# Fitting a minibinder to a helical face of a Cytophagales AAA family ATPase

An exposed hydrophobic patch bordered by charges poses a double problem: a binder must shield the nonpolar surface from water while giving the charged rim partners or access to solvent. Here the patch lies on an AAA family ATPase from Cytophagales, possibly a single domain of it, and the binder is an 83-residue minibinder. All structures and binding changes are computed for each variant, not measured.

Target sequence: MIIIVFGLPGVGKSFFAKSLAQKLKAKYLNTDIIRNEKYEHFDYNEHNKTDVYKHLINEMYNYAHSKKDLVLDGTFYKKRIREAFLKLSNDLNIKLNWIEITADEDVVKGRLSEKREHSEADYNVYLKIKEDFEPINTHEYLSLKSTNFNMDDMIKKAIDFINDK

Starting binder: QRSKRRRLRSVFRRFERIKKSGDESNRNLYFNLFIAAFLLYLDGDDDDFDDDDDDDESDEALLDRILEIAKIFRSLYLRAANQ

Folding the sequences together gives this model.
């Protein structure tokens, strides 16, 4: 199966996604590089972007052979992108499980301000993606609110969701 | 931005020529076309984009065409795996 961990920047999704992948002995891939050029201050090399995407798609095709689970970590804020992965996974006969990570805005702002040098720029990226986040109405998903103290509970709920058939 | 949309159309034209030739022995060519088209699709919609007004095709229609390439690759891959 493939598990898509998605949500806004600063909500703790990457820490959760890595922890879940470790618990499931799944491969972890970050997909945010694909969509972040516009909202990030880093320059991306076009060849590096192409190599990241090619690697991701090769892993999805290899999953059809190896049966090794994948945890994908990205914002997935555009319906266009979510639908592209849904159609691709259906073509490959791969089950997708969608898990949203959220956090209260005060928690996000606090986490982003700890960098100090870029706190306003990082928070502005959060706000822009939040405004642009397109509603999900085409598939079932689990939503988990991240706090500073609930990682074990979040992992348990995620595993129950994945195993609930 | 606009060049990404134009490059996607170029990939589709190349796909149609190869498909019409009837040469299905080029499995890797179909995979490379699919990857190019899919990446252009994923990357082509990051801002205030006017593609919806540009020449008819919806995102759904574009994605269906991209996945047609993938289906041909998968079909050729499965035939080779059975040998």
């Amino acid at each position: 199966m493939i598990i898509i961990v998605f949500g806004l920047p600063g909500v703790g999704k990457s820490f959760f996604a890595k922890s879940l992948a470790q618990k499931l002995k799944a491969k972890y891939l970050n997909t945010d590089i694909i969509r972040n050029e516009k909202y990030e201050h880093f320059d991306y090399n076009e060849h590096n972007k192409t190599d990241v995407y090619k690697h991701l798609i090769n892993e999805m095709y290899n999953y059809a052979h190896s049966k090794k689970d994948l945890v994908l970590d990205g914002t997935f804020y555009k319906k266009r992108i979510r639908e592209a992965f849904l159609k691709l996974s259906n073509d490959l006969n791969i089950k997708l499980n969608w898990i949203e990570i959220t956090a209260d805005e005060d928690v996000v702002k606090g986490r982003l301000s700890e960098k100090r040098e870029h706190s306003e720029a990082d928070y502005n990226v959060y706000l822009k993606i939040k405004e642009d986040f397109e509603p999900i109405n085409t598939h079932e998903y689990l939503s988990l609110k991240s706090t500073n103290f609930n990682m074990d509970d979040m992992i348990k709920k995620a595993i129950d969701f994945i195993n609930d058939k | 931005q606009r060049s990404k949309r134009r490059r996607l159309r170029s990939v589709f034209r190349r796909f149609e020529r190869i498909k019409k030739s009837g040469d299905e022995s080029n499995r890797n060519l179909y995979f490379n076309l699919f990857i190019a088209a899919f990446l252009l699709y994923l990357d082509g919609d990051d801002d205030d984009f006017d593609d919806d007004d540009d020449d008819d095709e919806s995102d759904e229609a574009l994605l269906d065409r991209i996945l047609e390439i993938a289906k041909i690759f998968r079909s050729l891959y499965l035939r080779a795996a059975n040998q």

Initially, F34, I35, F38, L39 and L42 in the binder's second helix cover a patch that includes target Y53, I57, I81, A84, F85 and L88. Binder D45 and D59 pair with target R80, and binder D64 with target K87. Each trial modifies the incumbent, the best design so far, and is judged against it.

## Trial 1: I35V

I35V in the binder's second helix leaves predicted binding about as it is. Isoleucine packs against target I57; valine, one carbon smaller, keeps that contact and also touches target K54. Either branched side chain seems adequate, and the incumbent stays.

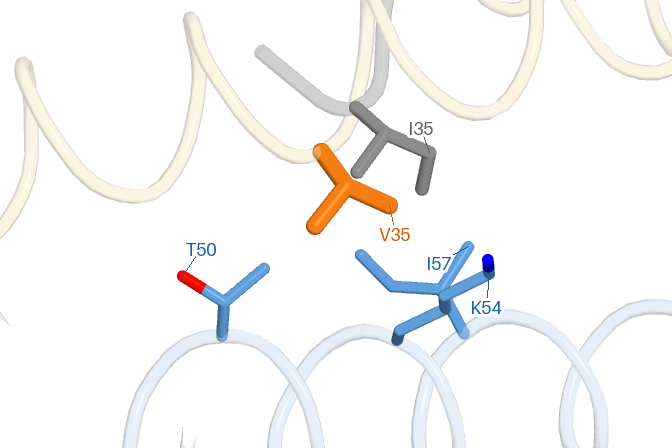
Binder swap I35V near target T50, K54 and I57, with the old side chain gray, the new one orange and target residues blue. Dashes in these pictures mark polar contacts in a single prediction; the text counts only contacts that most of the models share.

## Trial 2: L42I

Put simply, L42I is predicted to make the binder stick more tightly. Leucine in the second helix contacts target I81 and F85, whereas isoleucine contacts I81 and Y53. Binder F38 also gains target Y53, while binder K71 loses target D91. Branching nearer the backbone may fit this hydrophobic spot better. The swap is carried forward.

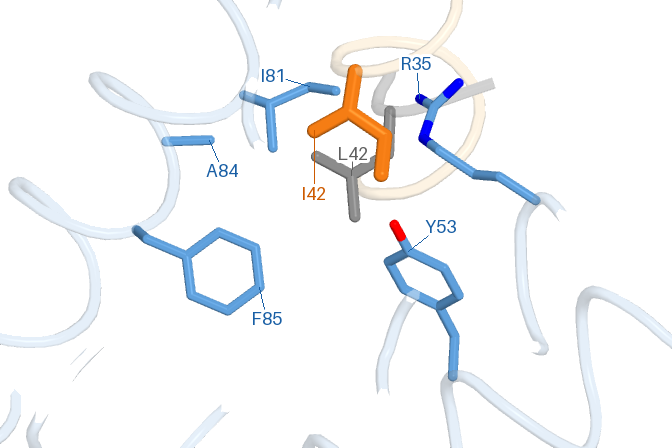
Binder swap L42I among target Y53, I81, A84 and F85.

## Trial 3: R17K

For R17K, the predicted call is no real change in binding. Neither residue makes steady target contact from this first-helix position, and the charge is conserved. Binder F38 loses its contact with target Y53 without evident cost. The swap is not kept.

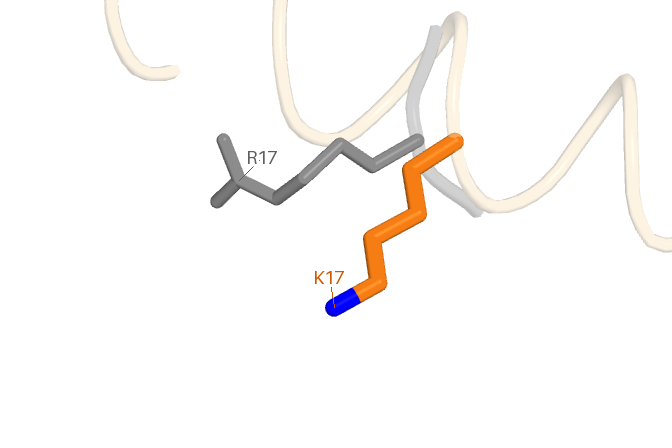
Binder swap R17K, with no target residue close enough to be drawn.

## Trial 4: L39K

L39K appears to have little effect on modelled binding. Leucine lies against target K49, T50 and Y53. Lysine gives up T50 but forms a salt bridge with target E46, and binder D43 gains a hydrogen bond to target Y53. Lysine's long stem can probably stand in for leucine while its charge reaches the rim. The incumbent stands.

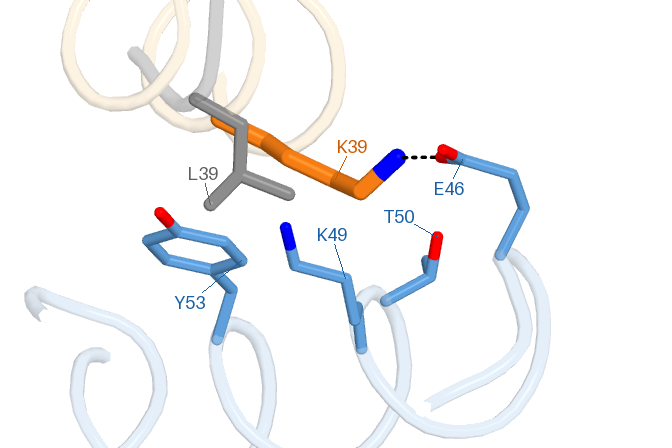
Binder swap L39K beside target E46, K49, T50 and Y53.

## Trial 5: F38Y

With F38Y, predicted binding falls sharply. Phenylalanine sits centrally, against target Y53, A84, F85 and L88; with tyrosine, no reliable bound arrangement emerges. The added hydroxyl may lack room or a hydrogen-bond partner in this nonpolar setting. Phenylalanine stays.

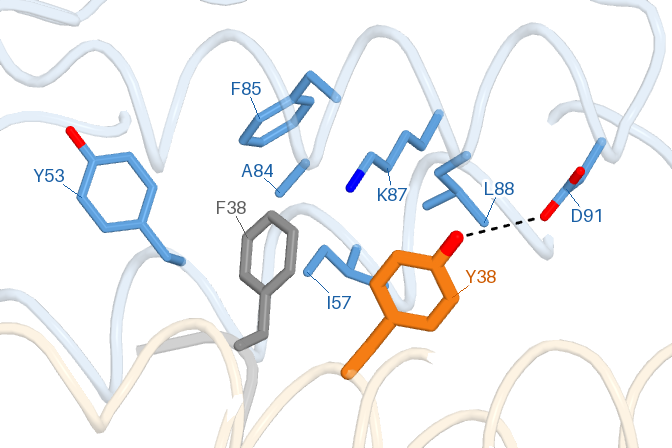
Binder swap F38Y among target Y53, I57, A84, F85 and L88.

## Trial 6: K4I, F31Q and I42S

The computed verdict on K4I, F31Q and I42S together is strongly detrimental. Binder K4 has no steady target contact, but F31 rests on target K54 and I57, and I42 on target Y53 and I81. The variant cannot be placed with confidence. Making two hydrophobic contacts polar is a plausible cause, although no single swap can be blamed. All three are discarded.

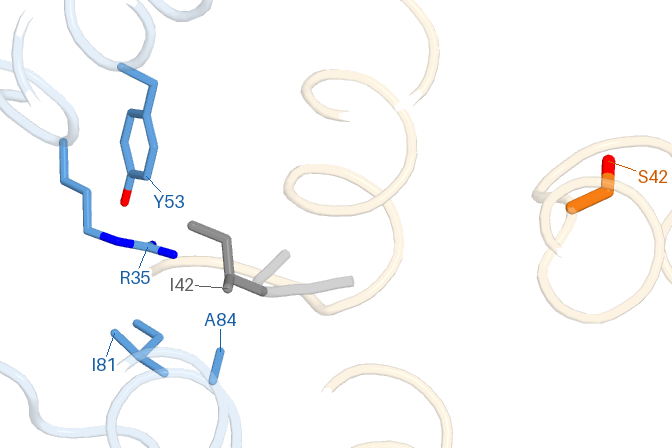
Binder swap I42S near target Y53, I81 and A84, with the variant laid onto the earlier design's pose.

## Trial 7: L63F

L63F in the binder's third helix leaves expected binding essentially unchanged. Both side chains lie against target A84 and K87, suggesting room for a ring but no reward for it. Elsewhere, binder D45 gains a salt bridge to target K78, while binder Y41 loses its backbone hydrogen bond to target R80. Leucine is retained.

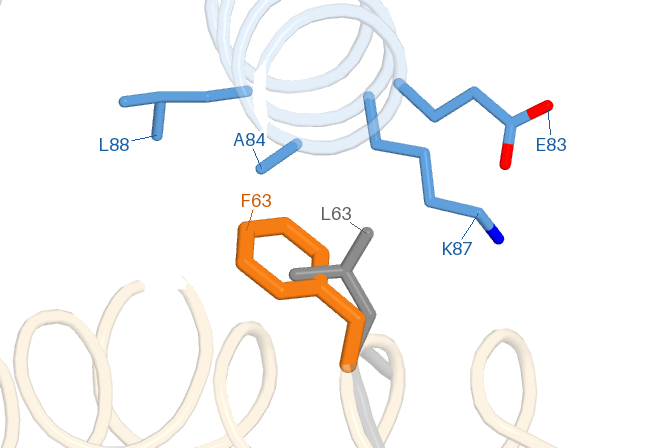
Binder swap L63F beside target E83, A84, K87 and L88.

## Trial 8: F31L

In short, F31L is predicted to make the binder hold less tightly. From the second helix, phenylalanine covers target K54 and I57, whereas leucine only grazes I57. Binder L39 also loses target T50. Hydrophobicity alone seems insufficient, and the ring's reach probably matters. The swap is dropped.

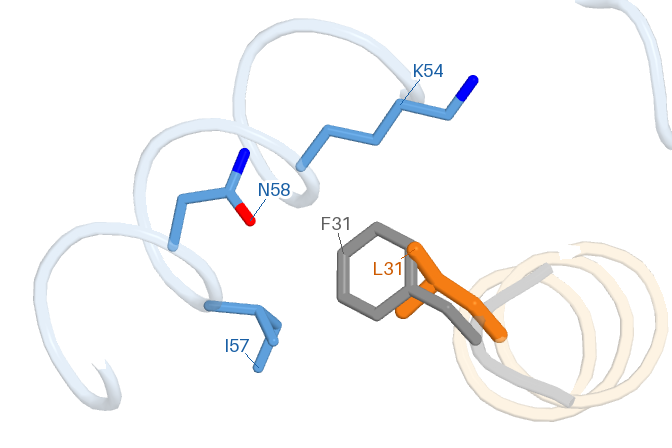
Binder swap F31L near target K54, I57 and N58.

## Trial 9: L39M

The prediction for L39M is that it does little to binding. Like lysine before it, methionine keeps target K49 and Y53 and loses T50. Binder F38 trades target Y53 and L88 for I57. Position 39 seems content with various side chains that have a long nonpolar portion. The incumbent remains.

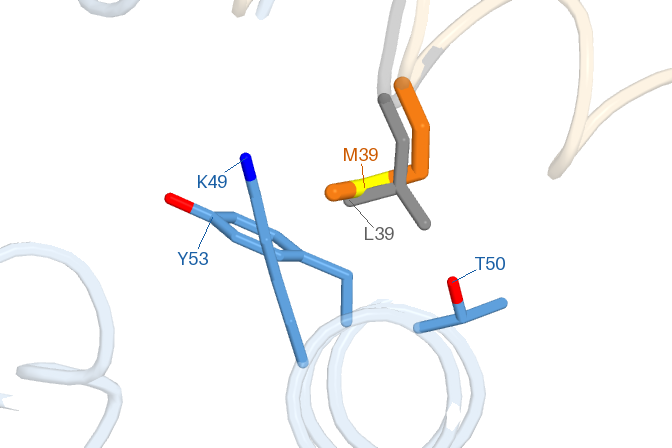
Binder swap L39M beside target K49, T50 and Y53.

## Trial 10: A70G

A70G appears to improve predicted binding. Alanine in the third helix only brushes target Y61, while glycine makes a backbone hydrogen bond to it. Binder K71 gains a salt bridge with target D91, as binder R74 loses its hydrogen bond to that residue's backbone. Glycine usually destabilizes helices, but removing the methyl group may let the tyrosine approach. This variant becomes the incumbent.

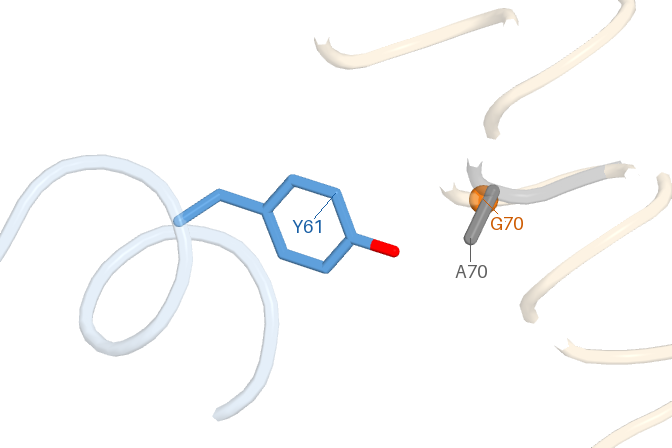
Binder swap A70G next to target Y61.

## Trial 11: I42Y

Under I42Y, computed binding drops steeply. Isoleucine nestles against target Y53 and I81, but the tyrosine variant has no dependable bound position. A site that accepts leucine and prefers isoleucine is probably too confined for a large ring with a polar tip. Isoleucine stays.

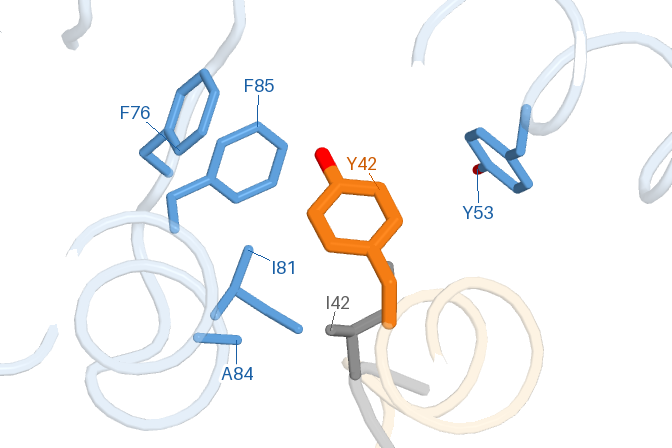
Binder swap I42Y among target Y53, F76, I81, A84 and F85.

## Trial 12: F38R

F38R is predicted to be severely detrimental. The incumbent's phenylalanine contacts target A84, F85 and L88, and arginine yields no convincing complex. Burying a charge there would be costly, and together with F38Y this suggests that the site rejects long, polar-tipped side chains. The swap is discarded.

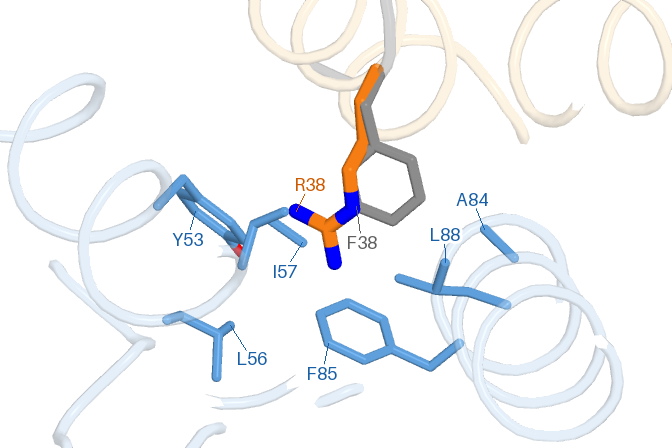
Binder swap F38R among target Y53, I57, A84, F85 and L88, with the variant laid onto the earlier design's pose.

## Trial 13: F31L, F49W and L63K

F31L, F49W and L63K in the binder together greatly weaken predicted binding. In the incumbent, F31 touches target K54, I57 and N58, loop residue F49 touches target R80, and L63 touches target A84 and K87. The variant's placement is uncertain. F31L is already unfavorable alone, and lysine at 63 may repel target K87, but the contributions cannot be separated. None is kept.

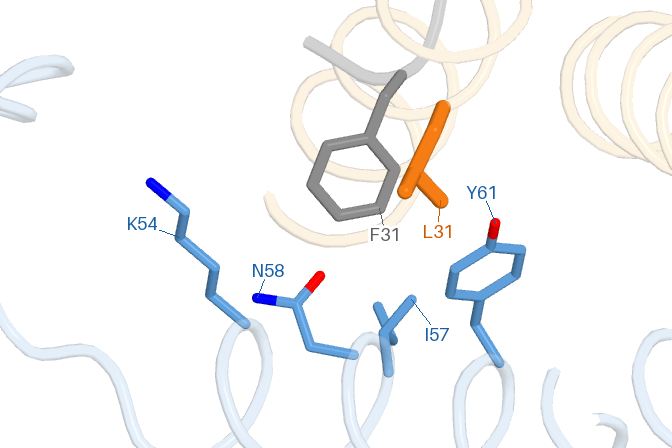
Binder swap F31L near target K54, I57, N58 and Y61.

## Trial 14: Y77R

Simply stated, Y77R should leave the binder sticking much as before, by prediction. Both tyrosine and arginine hydrogen-bond to target N62 from the third helix, so a long polar side chain may be sufficient here. The incumbent is unchanged.

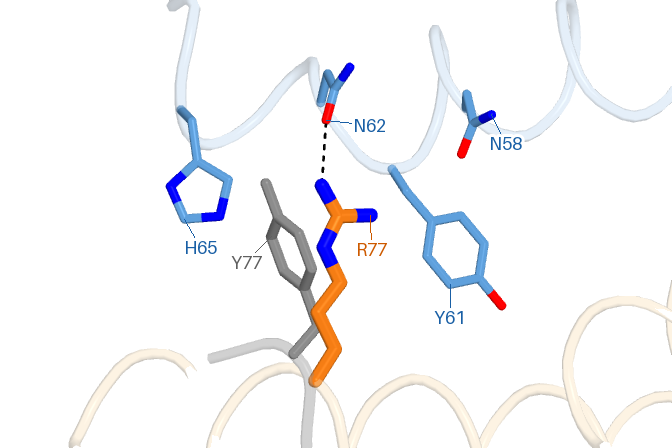
Binder swap Y77R near target N58, Y61, N62 and H65.

## Trial 15: D59E

The computed call on D59E is no appreciable change in binding. Either acid forms a salt bridge from the third helix to target R80, whose flexibility probably absorbs the extra length. New backbone hydrogen bonds to target K78, R80 and D91 elsewhere bring no clear gain. Aspartate is retained.

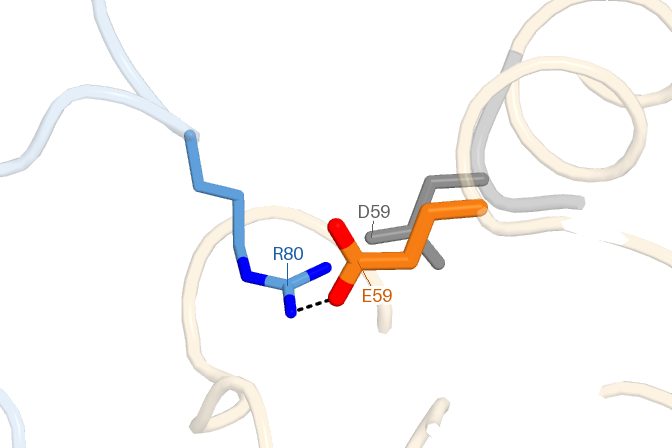
Binder swap D59E facing target R80.

## Trial 16: S10E, A61E and K71R

S10E, A61E and K71R together appear to enhance modelled binding. Binder positions 10 and 61 make no steady target contact before or after, and arginine at 71 preserves lysine's packing and salt bridge with target D91. Binder I42 gains target F85, and binder R74 regains its hydrogen bond to D91's backbone. Binder F31 shifts from target K54 and I57 toward Y61, and binder F34 loses I57. These contacts do not single out a cause. All three swaps are carried forward.

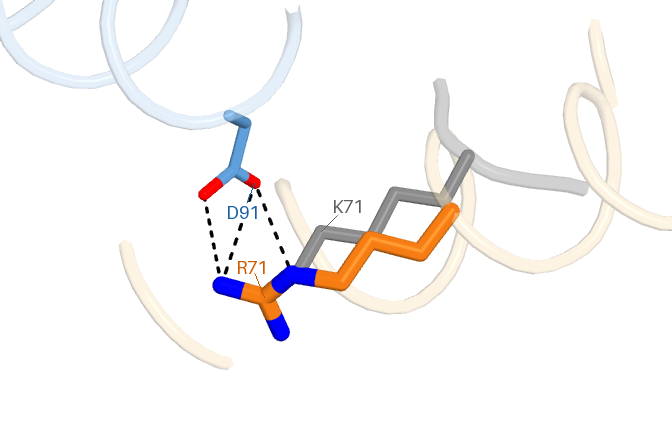
Binder swap K71R facing target D91.

## The resulting design

The best design overall carries S10E, L42I, A61E, A70G and K71R. It is predicted to bind far better than the starting design, with a confidently modelled interface.

Final binder: QRSKRRRLREVFRRFERIKKSGDESNRNLYFNLFIAAFLLYIDGDDDDFDDDDDDDESDEELLDRILEIGRIFRSLYLRAANQ

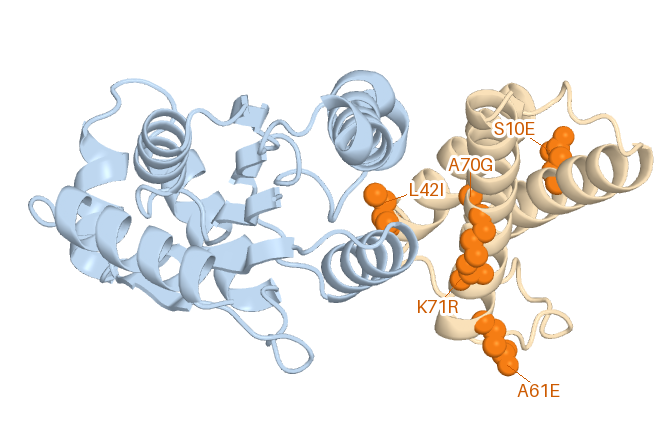
The final complex, with the target pale blue, the binder pale orange and side chains that differ from the start as orange spheres.

## What this target wants

The predictions favor a closely fitted hydrophobic center on the binder's second helix: phenylalanine at 38 against target I57, A84, F85 and L88, isoleucine at 42 against target Y53, I81 and F85, and phenylalanine rather than leucine at 31. On the third helix, they favor glycine at 70 beside target Y61.

Around this center, the favored design places binder D45, D59 and D64 opposite target K78, R80 and K87, and binder R71 opposite target D91. Binder positions 35, 39, 59, 63 and 77 tolerate the single swaps tried without benefiting. The predictions argue against polar or charged tips at 38, a bulky ring at 42, a smaller side chain at 31, and making several hydrophobic contacts polar at once.